A protein surface that mixes exposed hydrophobic side chains with many acidic ones poses a double problem: a binder must cover the greasy patches without stranding the neighbouring charges away from water. Such a surface lay across the strands and loops of a DUF2283 domain-containing protein from Thermococcus, here the target of a nanobody.

Target sequence: MKVRYDPRGDILYIEVSSGKAAETVEIDDDLLVDYDEKGNIVGIEIWRAREVLLGEMFRKIKELGLDLKTAEVEG

Starting nanobody: QLQLVESGGGLVQAGGSLRLSCTASGSFYRMGWFRQGPGKEREFVAVIFISSGRIYYVDSVKGRFTISRDNAKNTLYLQMNSLKSEDTAVYYCAASDRNIFDIDYWGKGTRVTVSS

Structure prediction before any mutation:
């Protein structure tokens, strides 16, 4: 599994396998998944990667009924 | 048969404007612009996703460059305003059905020179 990141464009690509992509699906805003001919994931492309990844983290914390202070104290 | 033809490059003074065009002979999942400055590697500038209309820019051109598309003519544009000497590069039209790091098709490039 390889990770490529362009900090100037804030573009993250996770190469899950070296197989060839046959189809790309825009799963959500800023998130694309590449599939091979058998339907296996071969890659994941994330735009605005810093914002998207942090946003998902905060959204999951909110779903669990936690705030940032609670999450910071646990350890 | 999948061809990308760029035009619109030239010499321009800093602070000036220039509009690049790219005519495609086929359909692609995404189209965009890359550039290569003297002694540098080719770098991402802008992309448009053809179906969704989603657009992204490299940070250094945000607010100055605008990518757009004429659906009827299958033509991609890059409006470049407030040009800086750092924008001096060969600009390449790009098209891909794959990820942004693995571009399938490149144009031959059009040269943009920004003088101070």
């Amino acid at each position: 599994m390889k990770v490529r990141y362009d900090p100037r464009g804030d573009i993250l690509y996770i190469e899950v396998s070296s197989g060839k992509a046959a189809e790309t699906v825009e799963i959500d805003d800023d998130l694309l998944v590449d599939y091979d001919e058998k339907g296996n994931i071969v890659g994941i492309e994330i735009w605005r990667a810093r914002e998207v990844l942090l946003g998902e983290m905060f959204r999951k914390i909110k779903e669990l009924g936690l705030d940032l202070k609670t999450a910071e104290v646990e350890g | 048969q999948l061809q990308l033809v760029e035009s619109g490059g030239g010499l321009v003074q800093a602070g000036g404007s220039l509009r690049l065009s790219c005519t495609a002979s086929g359909s692609f999942y995404r189209m965009g612009w890359f550039r290569q400055g003297p002694g540098k590697e080719r770098e991402f500038v802008a992309v448009i996703f053809i179906s969704s209309g989603r657009i992204y820019y490299v940070d250094s051109v945000k607010g100055r460059f605008t990518i757009s598309r004429d659906n009827a003519k299958n033509t991609l544009y890059l409006q470049m305003n407030s040009l800086k000497s750092e924008d001096t590069a060969v600009y390449y039209c790009a098209a891909s059905d794959r990820n942004i790091f693995d571009i399938d098709y490149w144009g031959k490039g059009t040269r943009v020179t920004v003088s101070s």

All structures and outcomes were computed, and none was checked by experiment. Residues were numbered sequentially along each chain, without an antibody numbering scheme.

In the starting model, binder F44, V47, F49, Y56 and I100 gathered around target W47, while binder F101 lay across target R4, Y5, D6, I11 and Y13. Binder R30, E43, R54 and D102 formed salt bridges with target E45, R8, D29 and R4, respectively. Each design was made from the running best, initially this nanobody.

The first design changed F to L at position 49, and predicted binding was far weaker. The phenylalanine had rested against target L32 and W47, whereas the mutant could not be placed reliably on the target. Leucine is also hydrophobic, so the ring's size or flat shape probably mattered.

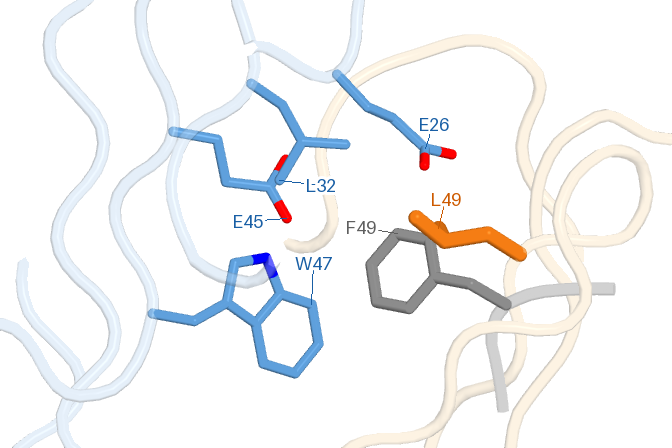
F to L at position 49 near target L32 and W47, with the old side chain gray, the new one orange and target residues blue. These views use one predicted model apiece and draw its polar contacts as dashes; only those that persist from model to model count as bonds in the text.

Changing Y to V at position 29 and I to F at position 100 gave a design superior by the score. Binder V29 still touched target T24 but gave up the tyrosine's contact with L32 and hydrogen bond to E26. Binder F100 kept the packing against target I11 and W47 and the backbone hydrogen bond to E45, while trading packing on E45 for D6. The larger ring may have filled this patch better, although neither mutation was tested alone. Both entered the running best.

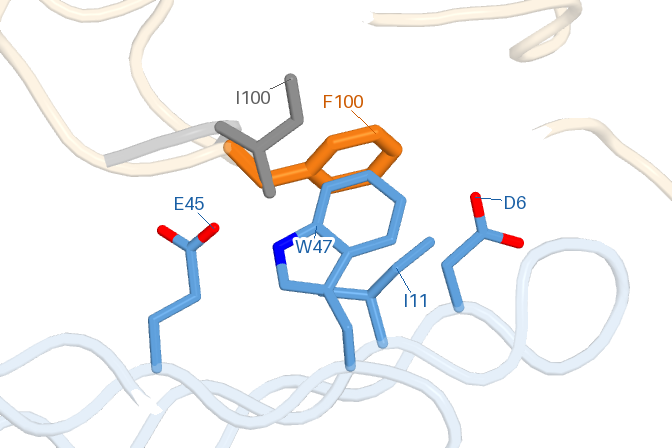
I to F at position 100, with target D6, I11, E45 and W47.

The pairing of R to H at position 30 with D to W at position 102 was expected to reduce affinity sharply. The original residues had formed salt bridges with target E45 and R4, respectively. No dependable complex emerged, plausibly because neither replacement supplied the matching charge.

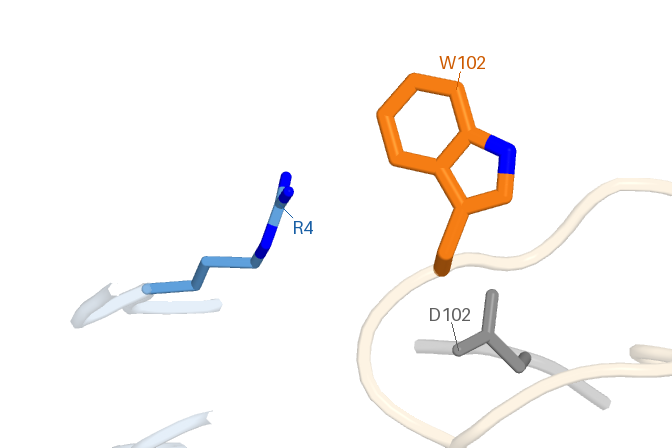
D to W at position 102, beside target R4.

With I to L at position 50 and N to G at position 99, the design was far inferior by the score. Binder I50 had made no steady contact, while N99 had leaned on target Y13. The mutant's placement was uncertain, and either an internal packing change or the lost asparagine could have been responsible.

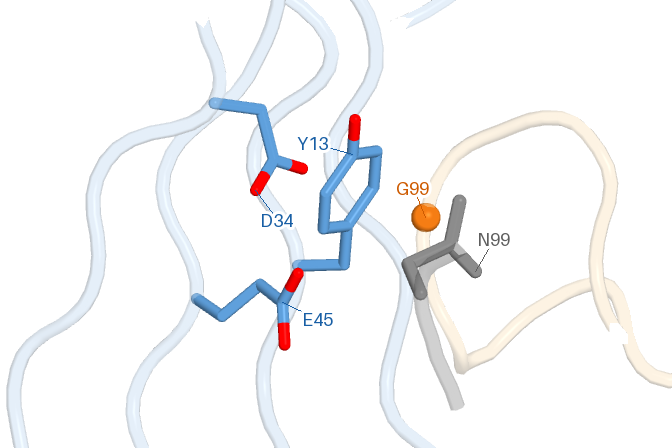
N to G at position 99, with target Y13, D34 and E45.

Combining R to M at position 30 with I to L at position 50 made predicted binding much weaker. Methionine is long but uncharged, so it could not replace the salt bridge to target E45. No convincing binding mode was found, and the leucine's share of the loss remained unknown.

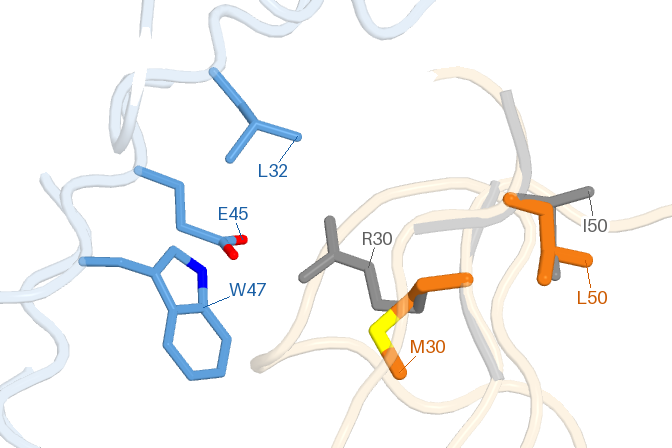
R to M at position 30 and I to L at position 50, with target L32, E45 and W47.

A single mutation, D to N at position 97, was expected to enhance affinity. Both side chains only grazed target T24, so the contacts did not explain the gain. Removing a negative charge near an acidic target may have helped. N97 joined the running best.

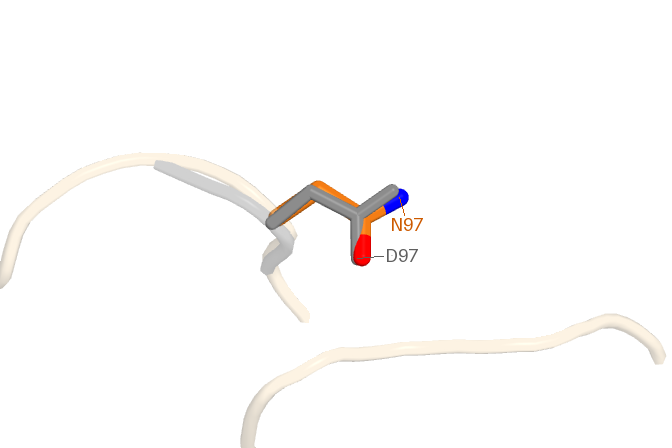
D to N at position 97, with no target residue close enough to draw.

Predicted binding became far weaker on changing F to Y at position 49. In the running best, this ring sat against target E26, L32 and W47, but with tyrosine the nanobody had no well-defined position. The added hydroxyl perhaps lacked room or a hydrogen-bonding partner.

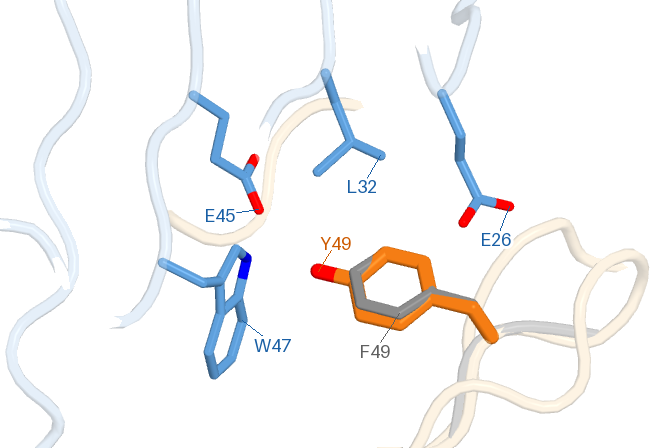
F to Y at position 49, with target E26, L32, E45 and W47.

A design carrying R to Q at position 30 and F to I at position 100 was greatly inferior by the score. It removed both the charge paired with target E45 and the ring covering D6, I11 and W47, and yielded no trustworthy complex. Since isoleucine had been compatible with the starting interface, suspicion fell more on the glutamine.

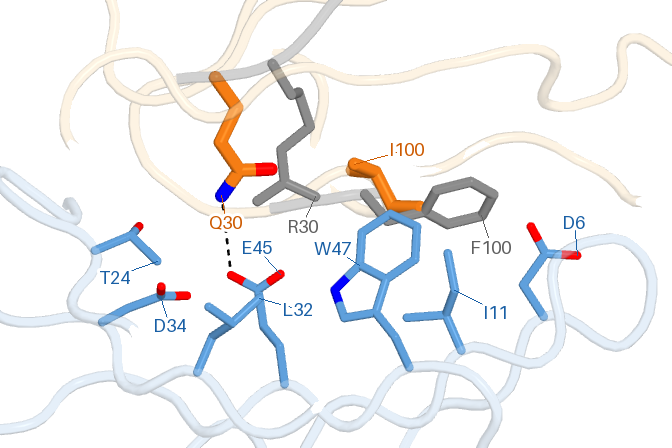
F to I at position 100 and R to Q at position 30, with target residues including D6, I11, E45 and W47.

Together, V to T at position 29, V to W at position 47 and Y to F at position 56 were expected to reduce affinity. Binder T29 lost steady contact with target T24. Both new aromatic residues touched target W47, but binder F56 lacked the hydroxyl for the hydrogen bond to target D30. Although binder F44 gained contacts with target G9 and I11, the salt bridges to target E45 and D29 disappeared, suggesting that extra packing did not repay the polar losses.

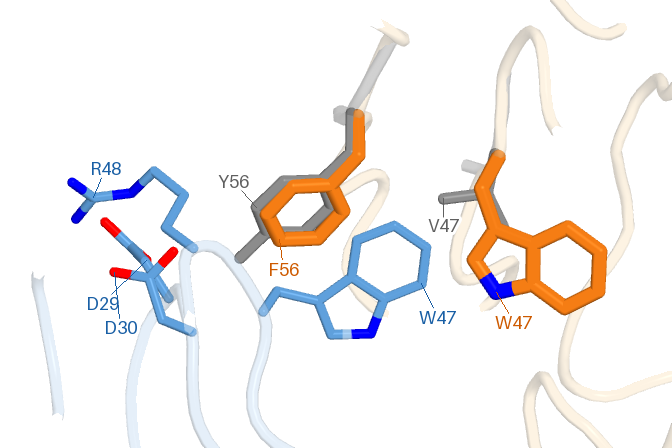
Y to F at position 56 and V to W at position 47, with target D29, D30, W47 and R48.

Mutating F to P at position 49 left predicted binding much weaker. Proline could hardly reproduce the ring's reach across target E26, L32 and W47, and may also have distorted the binder's strand. The model was too uncertain to assign new contacts.

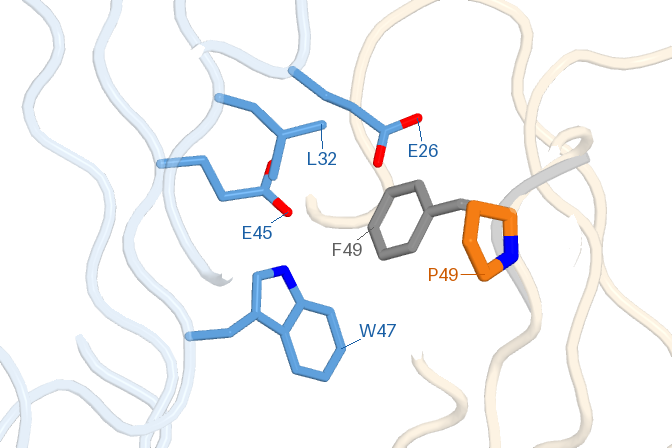
F to P at position 49, with target E26, L32, E45 and W47.

The combination of F to G at position 49 and F to L at position 101 was far inferior by the score. Binder F101 had covered target R4, Y5, D6, I11 and Y13 and made a backbone hydrogen bond to R4. Without the two rings, no reliable arrangement appeared, though losing F49 alone might have sufficed.

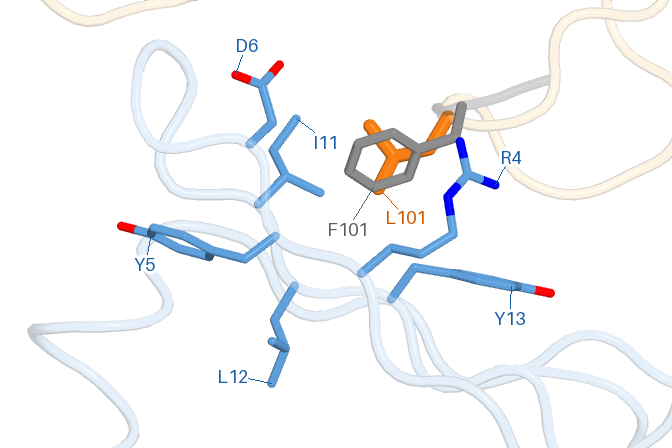
F to L at position 101, with target R4, Y5, D6, I11, L12 and Y13.

Changing F to K at position 101 and D to E at position 102 was expected to reduce affinity greatly. Lysine replaced a broad ring with a positive charge near target R4, while glutamate lengthened the side chain that had paired with that arginine. Lysine seemed the likelier cause, but there was no credible complex to inspect.

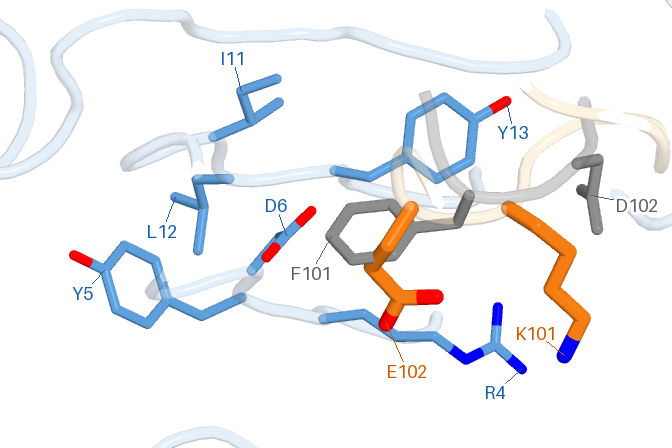
F to K at position 101 and D to E at position 102, with target residues including R4, D6 and Y13.

For F to M at position 49 with F to D at position 101, predicted binding was far weaker. A flexible chain replaced the ring against target L32 and W47, and an acid replaced the ring beside target D6. Poorer packing and charge repulsion were both plausible, but the binding geometry remained unresolved.

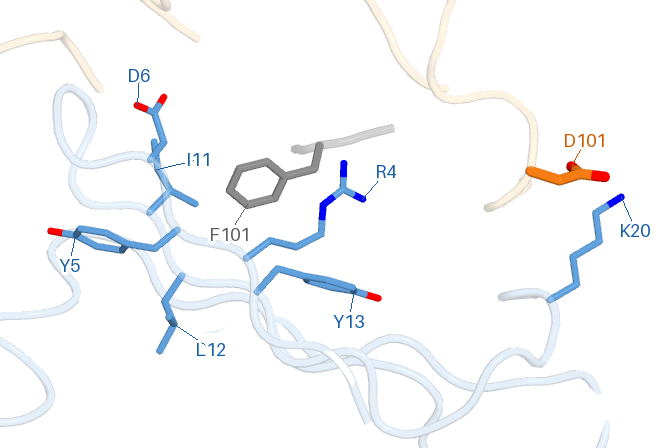
F to D at position 101, with target residues including R4, D6, I11 and Y13.

The design with S to L at position 51, S to R at position 52 and Y to H at position 56 was inferior by the score. Position 51 still only brushed target E26, while binder R52 packed against that residue and hydrogen-bonded to its backbone. Binder H56 stayed against target W47 but exchanged the hydrogen bond to D30 for one to the backbone of D29. Binder F101 also lost contact with target I11. As with phenylalanine at position 56, the missing bond to target D30 may have contributed.

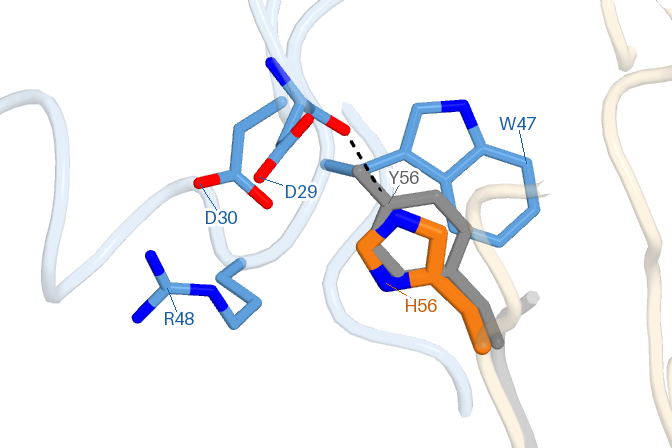
Y to H at position 56, with target D29, D30, W47 and R48.

With V to L at position 47, F to Y at position 100 and D to E at position 104, predicted binding was stronger. Binder Y100 preserved the ring's contacts and added a hydrogen bond to target D6. Binder L47 remained against target W47, and position 104 made no steady contact before or after. Elsewhere, binder F44 reached target G9, and binder D102 lost its salt bridge to target R4. The new hydrogen bond was a reasonable, though unisolated, explanation. All three mutations passed into the running best.

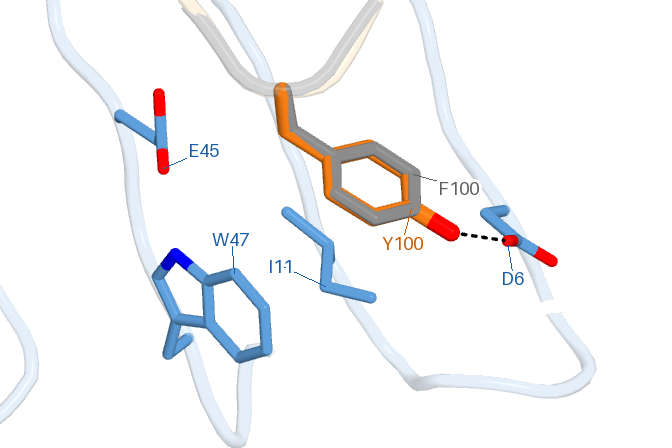
F to Y at position 100, with target D6, I11, E45 and W47.

Introducing V to L at position 29, L to V at position 47 and Y to I at position 100 was expected to reduce affinity. Binder L29 added contact with target E26, and V47 still met target W47. Binder I100, however, lost both packing and hydrogen bonding with target D6, and F101 slipped off target Y5. These losses apparently outweighed the gains, which included backbone hydrogen bonds with target R8 and T24.

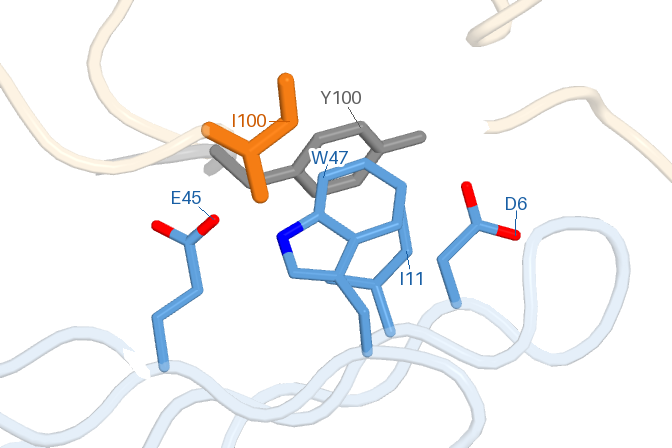
Y to I at position 100, with target D6, I11, E45 and W47.

Pairing Y to V at position 100 with F to Y at position 101 produced a design far inferior by the score. Valine no longer reached target D6. Binder Y101 gained packing on target I11 and hydrogen bonds to the backbone of D6 and I11, but left Y5. Binder R54 paired with target D30 while approaching the like charge of R48. The new polar contacts seemingly could not make up for the losses.

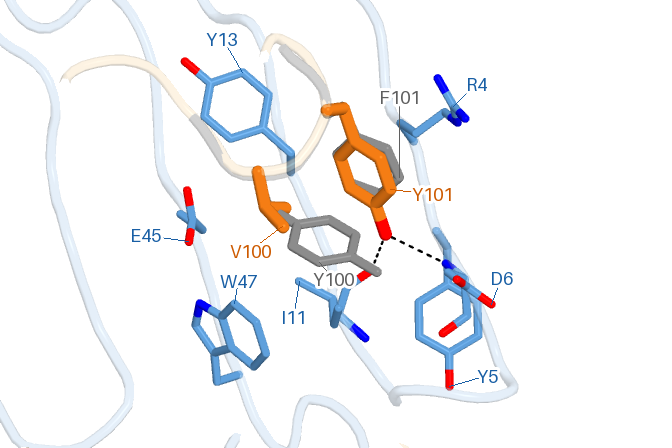
F to Y at position 101 and Y to V at position 100, with target residues including Y5, D6, I11 and W47.

On its own, N to G at position 99 made predicted binding much weaker. Asparagine had packed against target Y13, whereas glycine scarcely reached Y13 or D34. Binder R98 now lay against the similarly charged target K20, and binder F44 lost target G9. Glycine probably removed useful packing and loosened the loop.

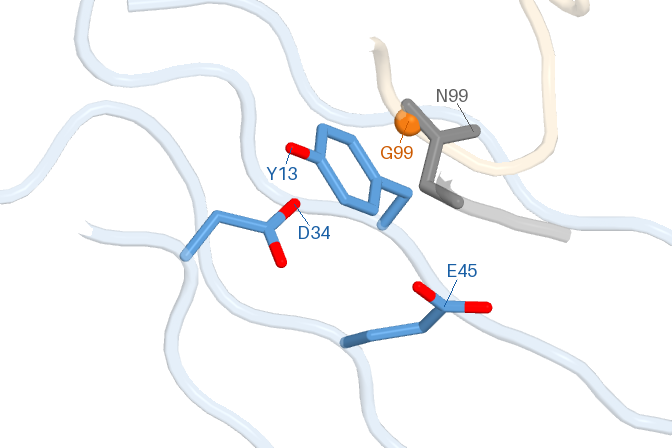
N to G at position 99, with target Y13, D34 and E45.

The best design overall thus carried Y to V at position 29, V to L at position 47, D to N at position 97, I to Y at position 100 and D to E at position 104. Its predicted binding was far stronger than that of the start, and its interface was modelled with confidence.

Final nanobody: QLQLVESGGGLVQAGGSLRLSCTASGSFVRMGWFRQGPGKEREFVALIFISSGRIYYVDSVKGRFTISRDNAKNTLYLQMNSLKSEDTAVYYCAASNRNYFDIEYWGKGTRVTVSS

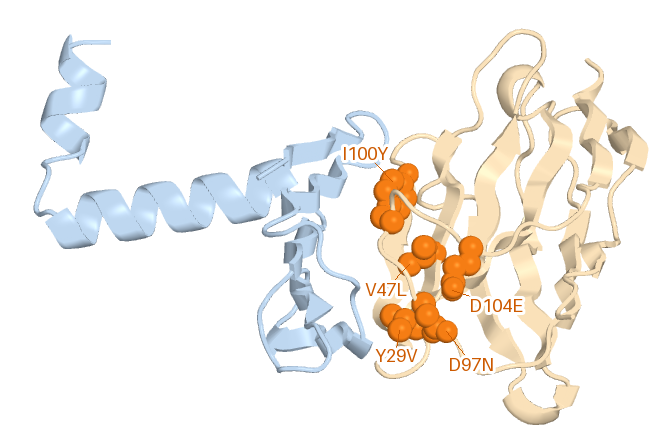
The final complex, with the target pale blue, the binder pale orange and side chains that differ from the start as orange spheres.

For this target, the predictions favored aromatic packing bordered by polar partners for the acids. The clearest preferences were phenylalanine at binder position 49, against target E26, L32 and W47, and asparagine over glycine at position 99, against target Y13. Evidence from combined mutations also supported binder Y100 to span target I11 and W47 and bond to D6, binder F101 to cover the surface from target R4 to Y13, and binder Y56 to touch target W47 while bonding to D30.

Around these rings, the favored design had aliphatic residues at positions 29 and 47 and a neutral amide at 97. Binder R30 faced target E45, and binder R54, never varied, paired with target E26 and D29. The predictions argued against removing the charge at position 30, putting glycine at 99 or giving up the rings at 100 and 101. Hydroxyl groups appeared to depend on their surroundings: adding one accompanied stronger predicted binding at position 100, where it had a partner, but far weaker predicted binding at position 49.